# Redesigning a minibinder against a PTS sugar transporter IIA subunit

The target is PTS sugar transporter subunit IIA from an Eisenbacteria bacterium, possibly one domain of a longer sequence. IIA proteins relay phosphate in a bacterial sugar-uptake system.

Target sequence: MTAMTLGTAPIGYDLSLCIPNLKAKGKESALAEMVSAAHLAGAIREPDLLLELLRVRERVGSTALGKGVAIPSARSVTVLAPRLVLGRTARGIEWGAADGHPVTLIFMALAPGEWREEAFHGLIARAAAVARLQRNRHRLLSAPSPEAVAEVLRGASA

The site is part greasy, part charged. One target helix offers Leu49, Leu53, Val56 and Val60, with Glu52, Arg57 and Arg59 among them. A loop brings Leu65, Lys67, Val69 and Ile71, and a strand brings Arg75 and Ser76. Further helices add a small-residue surface at Ala125, Ala128 and Ala129, and a basic patch including Arg132, Arg135 and Arg137.

The binder is an 81-residue minibinder with three helices. Helix 2 runs through the middle of the interface, and an acidic loop links it to helix 3.

Starting binder: MSDLEKILEDIIAEAKEKGANGMSAESAAEAIRSARESVEAWESFLRFRDYFLANADDEDEDDEEVEKIFARYLLPPGRRR

Co-folded model of the target and the binder:
Amino acid sequence: MTAMTLGTAPIGYDLSLCIPNLKAKGKESALAEMVSAAHLAGAIREPDLLLELLRVRERVGSTALGKGVAIPSARSVTVLAPRLVLGRTARGIEWGAADGHPVTLIFMALAPGEWREEAFHGLIARAAAVARLQRNRHRLLSAPSPEAVAEVLRGASA
Amino acid sequence: MSDLEKILEDIIAEAKEKGANGMSAESAAEAIRSARESVEAWESFLRFRDYFLANADDEDEDDEEVEKIFARYLLPPGRRR
Repeated sequence: MTAMTLGTAPIGYDLSLCIPNLKAKGKESALAEMVSAAHLAGAIREPDLLLELLRVRERVGSTALGKGVAIPSARSVTVLAPRLVLGRTARGIEWGAADGHPVTLIFMALAPGEWREEAFHGLIARAAAVARLQRNRHRLLSAPSPEAVAEVLRGASA
Repeated sequence: MSDLEKILEDIIAEAKEKGANGMSAESAAEAIRSARESVEAWESFLRFRDYFLANADDEDEDDEEVEKIFARYLLPPGRRR
């Protein structure tokens, strides 16, 4: 029984969204495509504002962690339900990573504004813990379905 | 002035102008709040990123322990225990 962070159920089980082949070729359009998907899924009430918040965050500094992974994130009143949105792109997108690798896996971590900061950081920390291992990145990049993605996210916490 | 302070000032000025010109005051305030939080957390994010890279592909580490360390690094220094 691994405790999740305060204020949420295990996010990877029920709330992941997968965009298996992002059409975007750049960072700005990738953020927009992923916000649009979250909005269509009912998680967002003001997608244009949320997208602006994500763009502002990127202006402070890149959300790329390296190894082809980025974790853009927002805790905001515009988020109606917590989501971990996974975007995949084989071509890679320039994201300003310190290791110079283009990003192929984007974990967009979205939390409602009333979440405590610790719970929000827990969502980000969970995504990073999954993404740090090559076996998990490979499993995510090759996953054939949203259900397979959710299993990778759930299984990494066991 | 540091690069982050200039970035924050530019973001605040842009949000205030948008609020005066059609964005709601609530939306402008949310953008400013988010920018301040991001700037305040930037050094913590850098340490989190550096720890991620240092421990990438290290299968000998306990995943639950690494996750807790990530969460701790994401907290600003005054909130870490």

Structures and outcomes alike are computed: predicted interface quality, not measured affinity, decides every verdict here. Each round is compared with the reference, the best design so far.

## Round 1: E14D/D58R

Together these mutations leave predicted binding about unchanged, and the reference stays. In helix 1, binder Asp14 keeps the salt bridge that Glu14 makes with the target's Arg59. In the loop, residue 58 bonds to the target's Arg132 through its backbone, and it still does so as Arg. That probably explains why reversing the side chain's charge matters little.

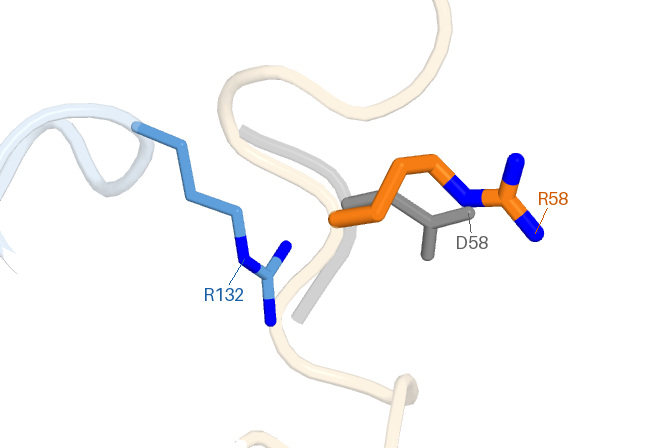
Binder mutation D58R beside the target's Arg132, with the old side chain gray, the new one orange and the target blue. These views use one predicted model apiece and draw its polar contacts as dashes; the discussion ignores those that don't recur across predictions.

## Round 2: E30F/L53F

Predicted binding is weaker with this helix 2 pair, so neither mutation is kept. Binder Phe30 gains greasy contact with the target's Leu49 and Val77 while keeping Leu53. Binder Phe53 leaves the target's Leu65 and Gly66 for Lys67 and Asp99. Nearby, binder Glu37 loses its salt bridge with the target's Arg75. More greasy contact at position 30 evidently doesn't rescue the pair, though the two effects can't be separated.

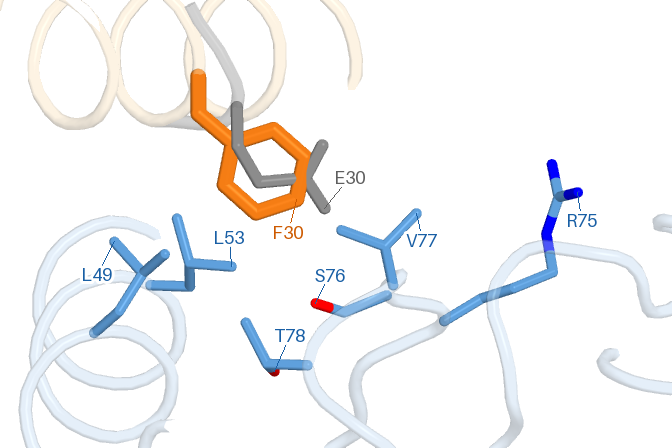
Binder mutation E30F near the target's Leu49, Leu53, Ser76 and Val77.

## Round 3: R33E/V39N/D57S/F70Y

This set is expected to hurt binding badly, and the reference stands. Binder Asp57, in the loop, forms salt bridges with the target's Lys67 and Arg137 and hydrogen bonds at Arg132 and Gln134; Ser57 keeps only slight contact. In helix 2, Asn39 loses most of Val39's packing on the target's Val60. Tyr70, in helix 3, keeps all of Phe70's contacts. Losing a negative charge beside basic residues is a likely cost, but four mutations share the result.

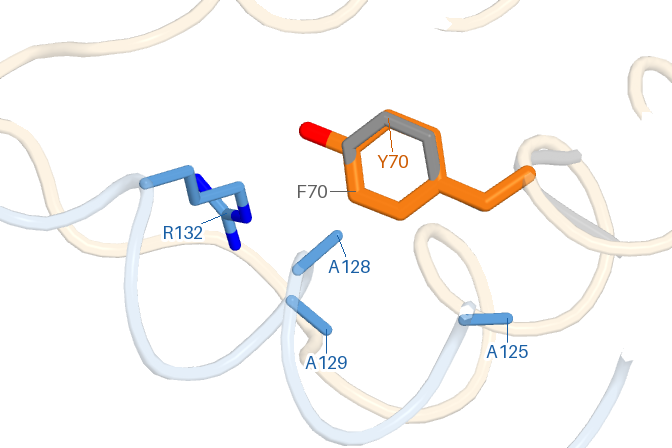
Binder mutation F70Y against the target's Ala125, Ala128, Ala129 and Arg132.

## Round 4: A35L/E59L

The pair is computed to be strongly unfavorable and is dropped. Binder Leu35, in helix 2, gains packing on the target's Val56, where Ala35 makes only slight contact. Leu59, in the loop, gives up Glu59's salt bridge with the target's Arg135. Contacts also shift elsewhere: binder Ile11 loses the target's Arg59, and Ser27 loses Leu49. The bulkier side chain at 35 may disturb its surroundings, though this round can't isolate it.

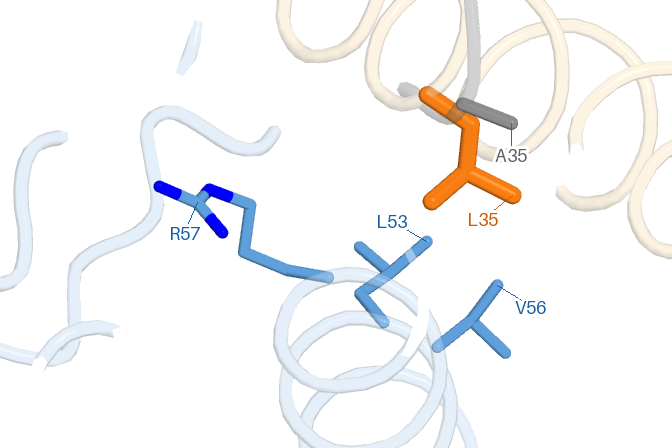
Binder mutation A35L near the target's Leu53, Val56 and Arg57.

## Round 5: S34F/E61V/D63N/K68E

Predicted binding is stronger, and all four mutations carry forward into a new reference. Binder Phe34, in helix 2, packs on the target's Leu53, Arg57 and Ala74, where Ser34 barely reaches Leu53. Val61 keeps the loop's backbone hydrogen bond to the target's Arg132. At the start of helix 3, Asn63 trades Asp63's salt bridge with Arg132 for a hydrogen bond, and its side chain also bonds to the backbone of the target's Ala129. Residue 68 has no steady contact either way. The larger, greasy Phe34 plausibly helps, but the gain belongs to the set.

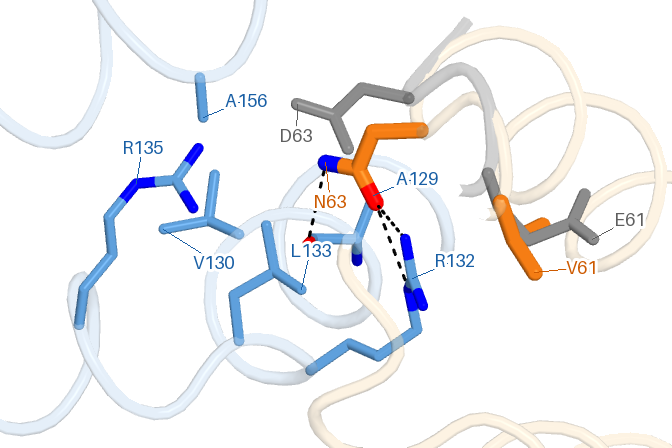
Binder mutations D63N and E61V near the target's Ala129, Arg132 and Arg135.

## Round 6: R33L/A35F/D57A/P76H

This combination is expected to hurt binding badly, so the reference holds. Binder Arg33's side chain bonds to the backbone of the target's Arg75, and Leu33 loses that. Phe35 gains the target's Val56 and Val60. Ala57 keeps only traces of Asp57's charged and polar contacts, while residue 76, in the tail, was peripheral already. The uncharged Ala can't answer the target's Lys67 and Arg137, which probably contributes.

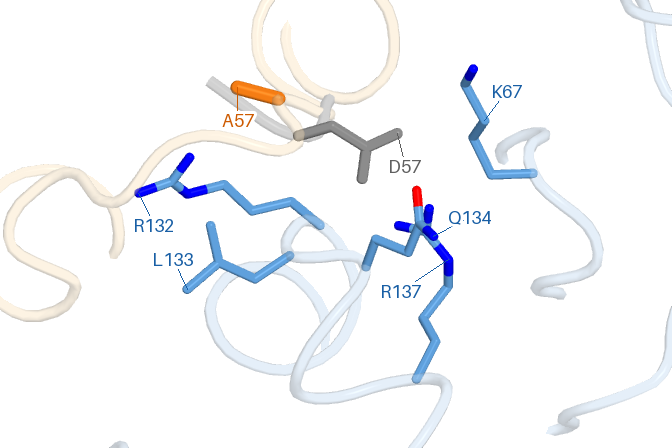
Binder mutation D57A near the target's Lys67, Arg132, Gln134 and Arg137.

## Round 7: D58N/F70L

Predicted binding is essentially level, and the reference is retained. Binder Asn58 keeps the backbone hydrogen bond to the target's Arg132. In helix 3, Leu70 packs on the target's Ala125, Ala128 and Ala129, just as Phe70 does. Leu is likely tolerated because it is still greasy and large enough to cover these small alanines.

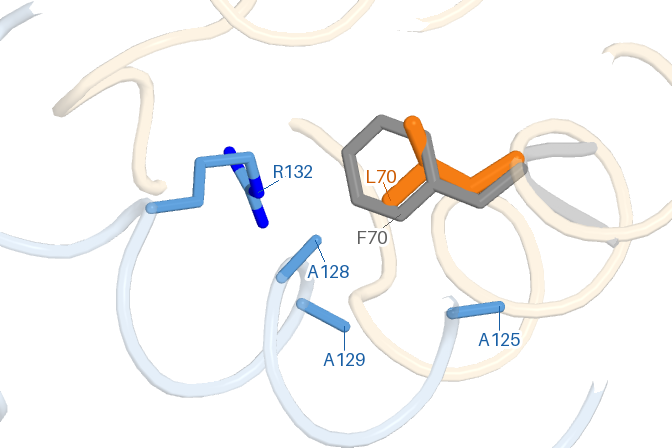
Binder mutation F70L against the target's Ala125, Ala128, Ala129 and Arg132.

## Round 8: F45D/F52Y/D57Y/L74Q

Predicted binding is far weaker for this group, and none of it is kept. The binder's whole pose shifts. In helix 2, Asp45 swaps Phe45's packing on the target's Thr63, Leu65 and Ile71 for a salt bridge with Arg57. Tyr52 keeps only Ala128 of Phe52's broad contacts. Tyr57 packs on the target's Leu65 and Lys67 but loses Asp57's salt bridges, and Gln74 leaves the target's His121 and Ile124 for Glu118. A charged Asp45 probably suits the greasy loop poorly, though all four changes are entangled.

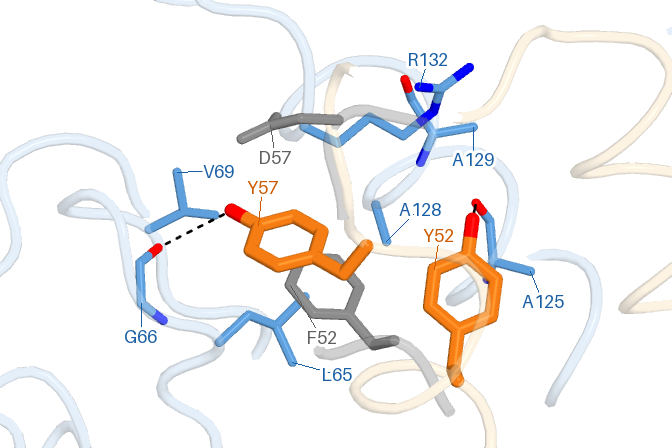
Binder mutations D57Y and F52Y near the target's Leu65, Gly66, Ala128 and Arg132, with the old binder laid onto the new pose.

## Round 9: E30Q/V39F/E59R/L74Y

These four are computed to be strongly unfavorable, leaving the reference in place. In the reference, binder Glu30 packs on the target's Leu49 and Val77 and hydrogen-bonds to Ser76; Gln30 makes only slight contacts there. Phe39 loses Val39's firm packing on the target's Val60. Arg59 gives up the salt bridge with the target's Arg135, while Tyr74 keeps Leu74's contacts. Placing positive Arg59 near a basic patch is a plausible part of the cost.

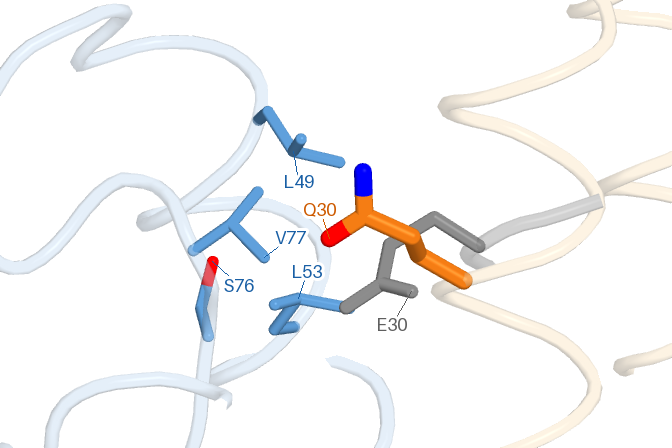
Binder mutation E30Q near the target's Leu49, Leu53, Ser76 and Val77.

## Round 10: N55A/E59Q/L75S/R79G

Predicted binding barely changes, and the reference remains. Binder Ala55, at the end of helix 2, keeps the backbone hydrogen bond to the target's Arg132. Gln59 loses the salt bridge with Arg135, and Gly79 loses the one with the target's Glu117. Ser75 exchanges packing on Glu117 for a hydrogen bond to His121. These two salt bridges therefore seem to add little, perhaps because they sit on flexible loops.

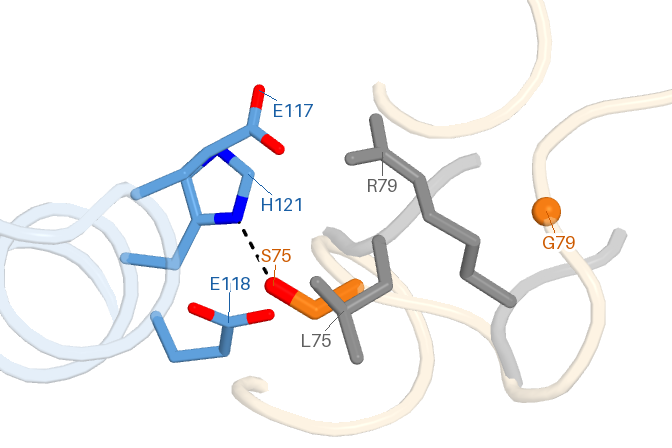
Binder mutations L75S and R79G near the target's Glu117, Glu118 and His121.

## Round 11: E30M/V39P

This helix 2 pair is expected to hurt binding badly and goes no further. Binder Met30 packs on the target's Leu49 and Leu53 but loses Glu30's hydrogen bond to Ser76. Pro39 has no steady contact where Val39 packs on the target's Val60, and neighboring Phe34 shifts from Leu53 and Ala74 to Val56 and Val60. Proline tends to disrupt helices, a likely reason for the spread of changes.

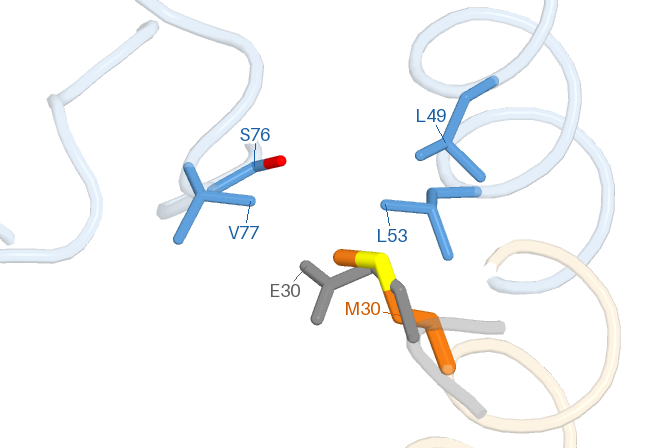
Binder mutation E30M near the target's Leu49, Leu53, Ser76 and Val77.

## Round 12: A31I/F70M

Predicted binding is stronger, and both mutations join the reference. Binder Ala31, in helix 2, barely touches the target's Leu53; Ile31 packs on Leu49, Glu52 and Leu53. In helix 3, Met70 keeps the target's Ala128 and Ala129 but loses Phe70's contact with Ala125. The added greasy surface at 31 is the likelier source of help, although the two mutations aren't tested apart.

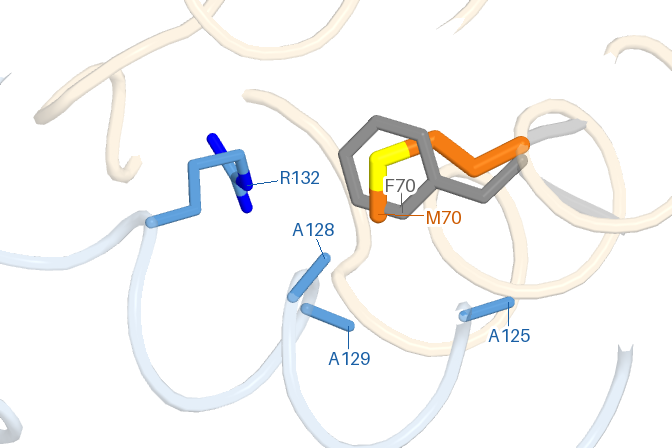
Binder mutation F70M against the target's Ala125, Ala128, Ala129 and Arg132.

## Round 13: F48W/F52V

The two helix 2 mutations are computed to be unfavorable, so Phe stays at both positions. Binder Trp48 keeps Phe48's contacts with the target's Leu65, Ile124 and Ala128. Val52 barely touches Leu65 and Arg132, losing Phe52's packing on Val69, Ala128 and Ala131. Val is probably too small to span this surface.

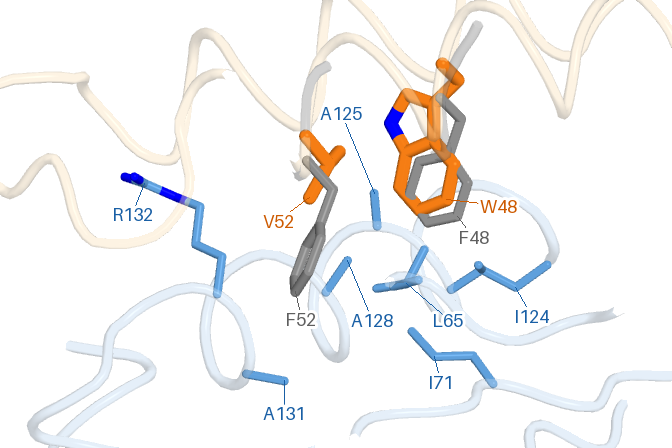
Binder mutations F52V and F48W near the target's Leu65, Ile124, Ala128 and Arg132.

## Round 14: I31F/S38D/V39I/V61Q

Predicted binding is far weaker, and the reference is untouched. Binder Phe31 keeps the target's Glu52 and Leu53 and gains Val56 but loses Leu49, which Ser27 and Glu30 also release. Asp38 packs on the target's Arg57, Ile39 still packs on Val60, and Gln61 still bonds to Arg132. Phe31 may be too bulky for its neighbors, but the contacts don't single out a cause.

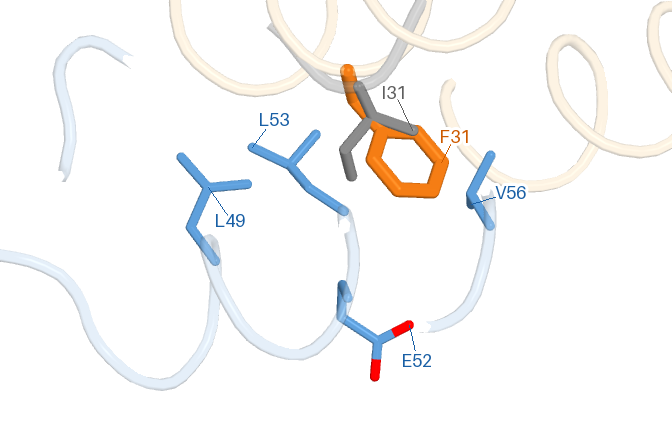
Binder mutation I31F near the target's Leu49, Glu52, Leu53 and Val56.

## Round 15: I11P/E14P

Both helix 1 mutations are dropped, since together they are expected to hurt. Binder Ile11 packs on the target's Val56 and Arg59, and Pro11 only grazes them. Pro14 loses Glu14's salt bridge with Arg59. Two prolines probably strain the helix as well as removing these side chains.

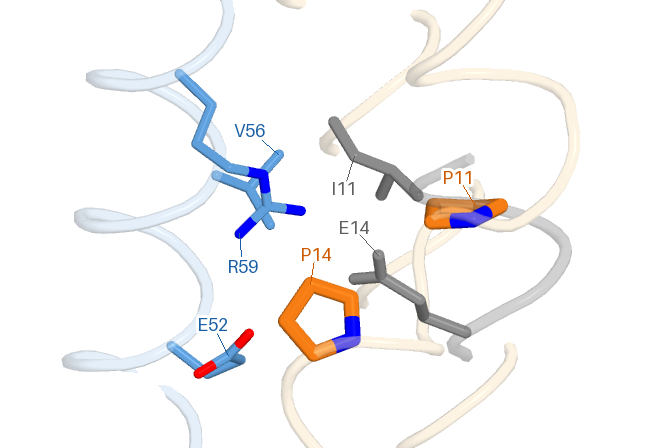
Binder mutations I11P and E14P near the target's Glu52, Val56 and Arg59.

## Round 16: K18Y/A35L

Predicted binding is weaker, and the reference continues unchanged. Binder Tyr18, in helix 1, replaces Lys18's salt bridge with the target's Glu52 by a hydrogen bond and packing. Leu35 again gains the target's Val56. Binder Glu14 now lies near Glu52, an unfavorable pairing of like charges. Losing Lys18's positive charge there may matter, but Leu35 could be responsible instead.

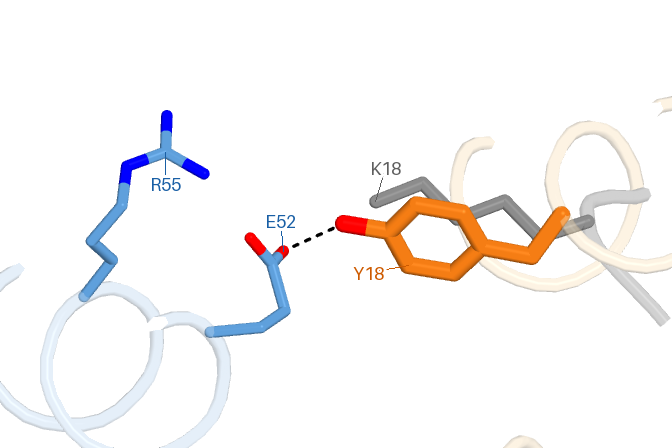
Binder mutation K18Y near the target's Glu52 and Arg55.

## Round 17: I31M/W42T/R49I/D57V

As a set these are computed to be unfavorable, and none is adopted. Binder Met31 loses the target's Leu49. Thr42 barely touches Val60, whereas Trp42 packs on Arg57, Val60 and Gly61. Ile49 still packs on the target's Leu65. Val57 keeps the backbone bond with Arg132 but loses both salt bridges and the bond to Gln134. Small Thr42 likely leaves a gap, one of several possible costs.

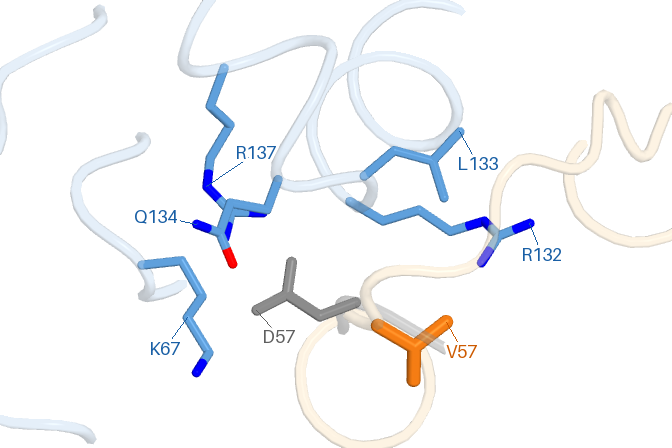
Binder mutation D57V near the target's Lys67, Arg132, Gln134 and Arg137.

## Round 18: S27D/F45W/F52Y/L75I

Predicted binding is about the same, so the reference stands. Binder Asp27 still packs on the target's Leu49, though near the like-charged Glu46. Trp45 keeps Phe45's contacts and adds a side-chain bond to the backbone of Ser62. Tyr52 keeps the target's Leu65, Ala128 and Arg132, loses Val69 and Ala131, and bonds to the backbone of Gly66. Residue 75 stays peripheral. Both large aromatics probably still cover the greasy loop.

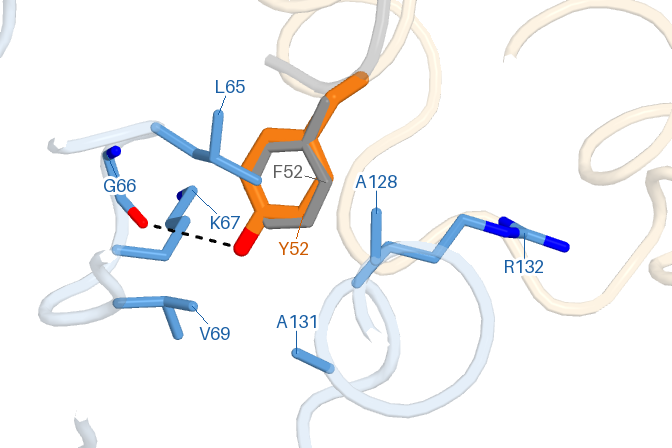
Binder mutation F52Y near the target's Leu65, Gly66, Val69, Ala128 and Arg132.

## The final design

The best design is the round 12 reference, carrying S34F/E61V/D63N/K68E and A31I/F70M. Its predicted binding is stronger than the starting binder's.

Final binder: MSDLEKILEDIIAEAKEKGANGMSAESAAEIIRFARESVEAWESFLRFRDYFLANADDEDVDNEEVEEIMARYLLPPGRRR

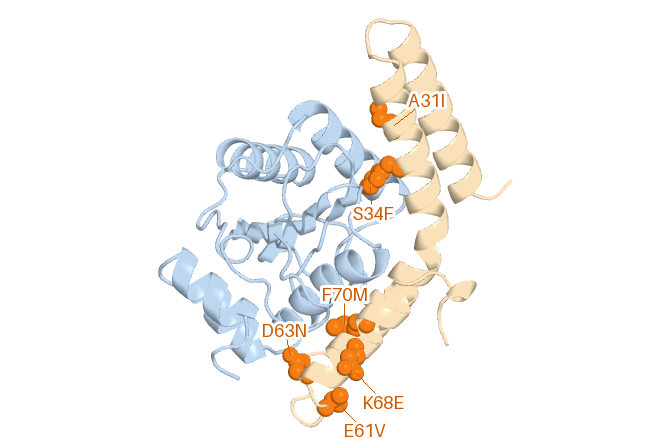
The whole final complex, with the target pale blue, the binder pale orange and the side chains that differ from the start as orange spheres.

## What this target wants from a binder

The predictions favor a greasy helix 2 with charges placed at its edges. Ile31 and Phe34 suit the target's Leu49 and Leu53 region, though each arrived with other mutations. Keep Val39 and Trp42 against Val60, and large aromatics at 45 and 52 around Leu65. Trp45 and Tyr52 are tolerated together, while Asp45 and Val52 appear only in weaker sets. Position 70 needs a greasy side chain over the target's alanines: Leu is neutral, and Met belongs to a favorable pair.

Among charged positions, Asp57 has the strongest case. Ser, Ala, Tyr and Val there all fall in weaker combinations, and all lose its salt bridges with the target's Lys67 and Arg137. Glu30 also looks worth keeping, since Phe, Gln and Met each accompany a loss. In helix 1, an acid at 14 faces Arg59, and Lys18 faces Glu52.

Avoid prolines in the helices and added bulk at Ala35, which accompanies a loss each time, even when it gains contact. Positions 55, 58, 75 and 79 look more forgiving, and residues 55 and 58 bond to Arg132 through their backbones. More contact alone is a poor guide: several weaker designs gain packing in one place while losing charge pairing or fit in another.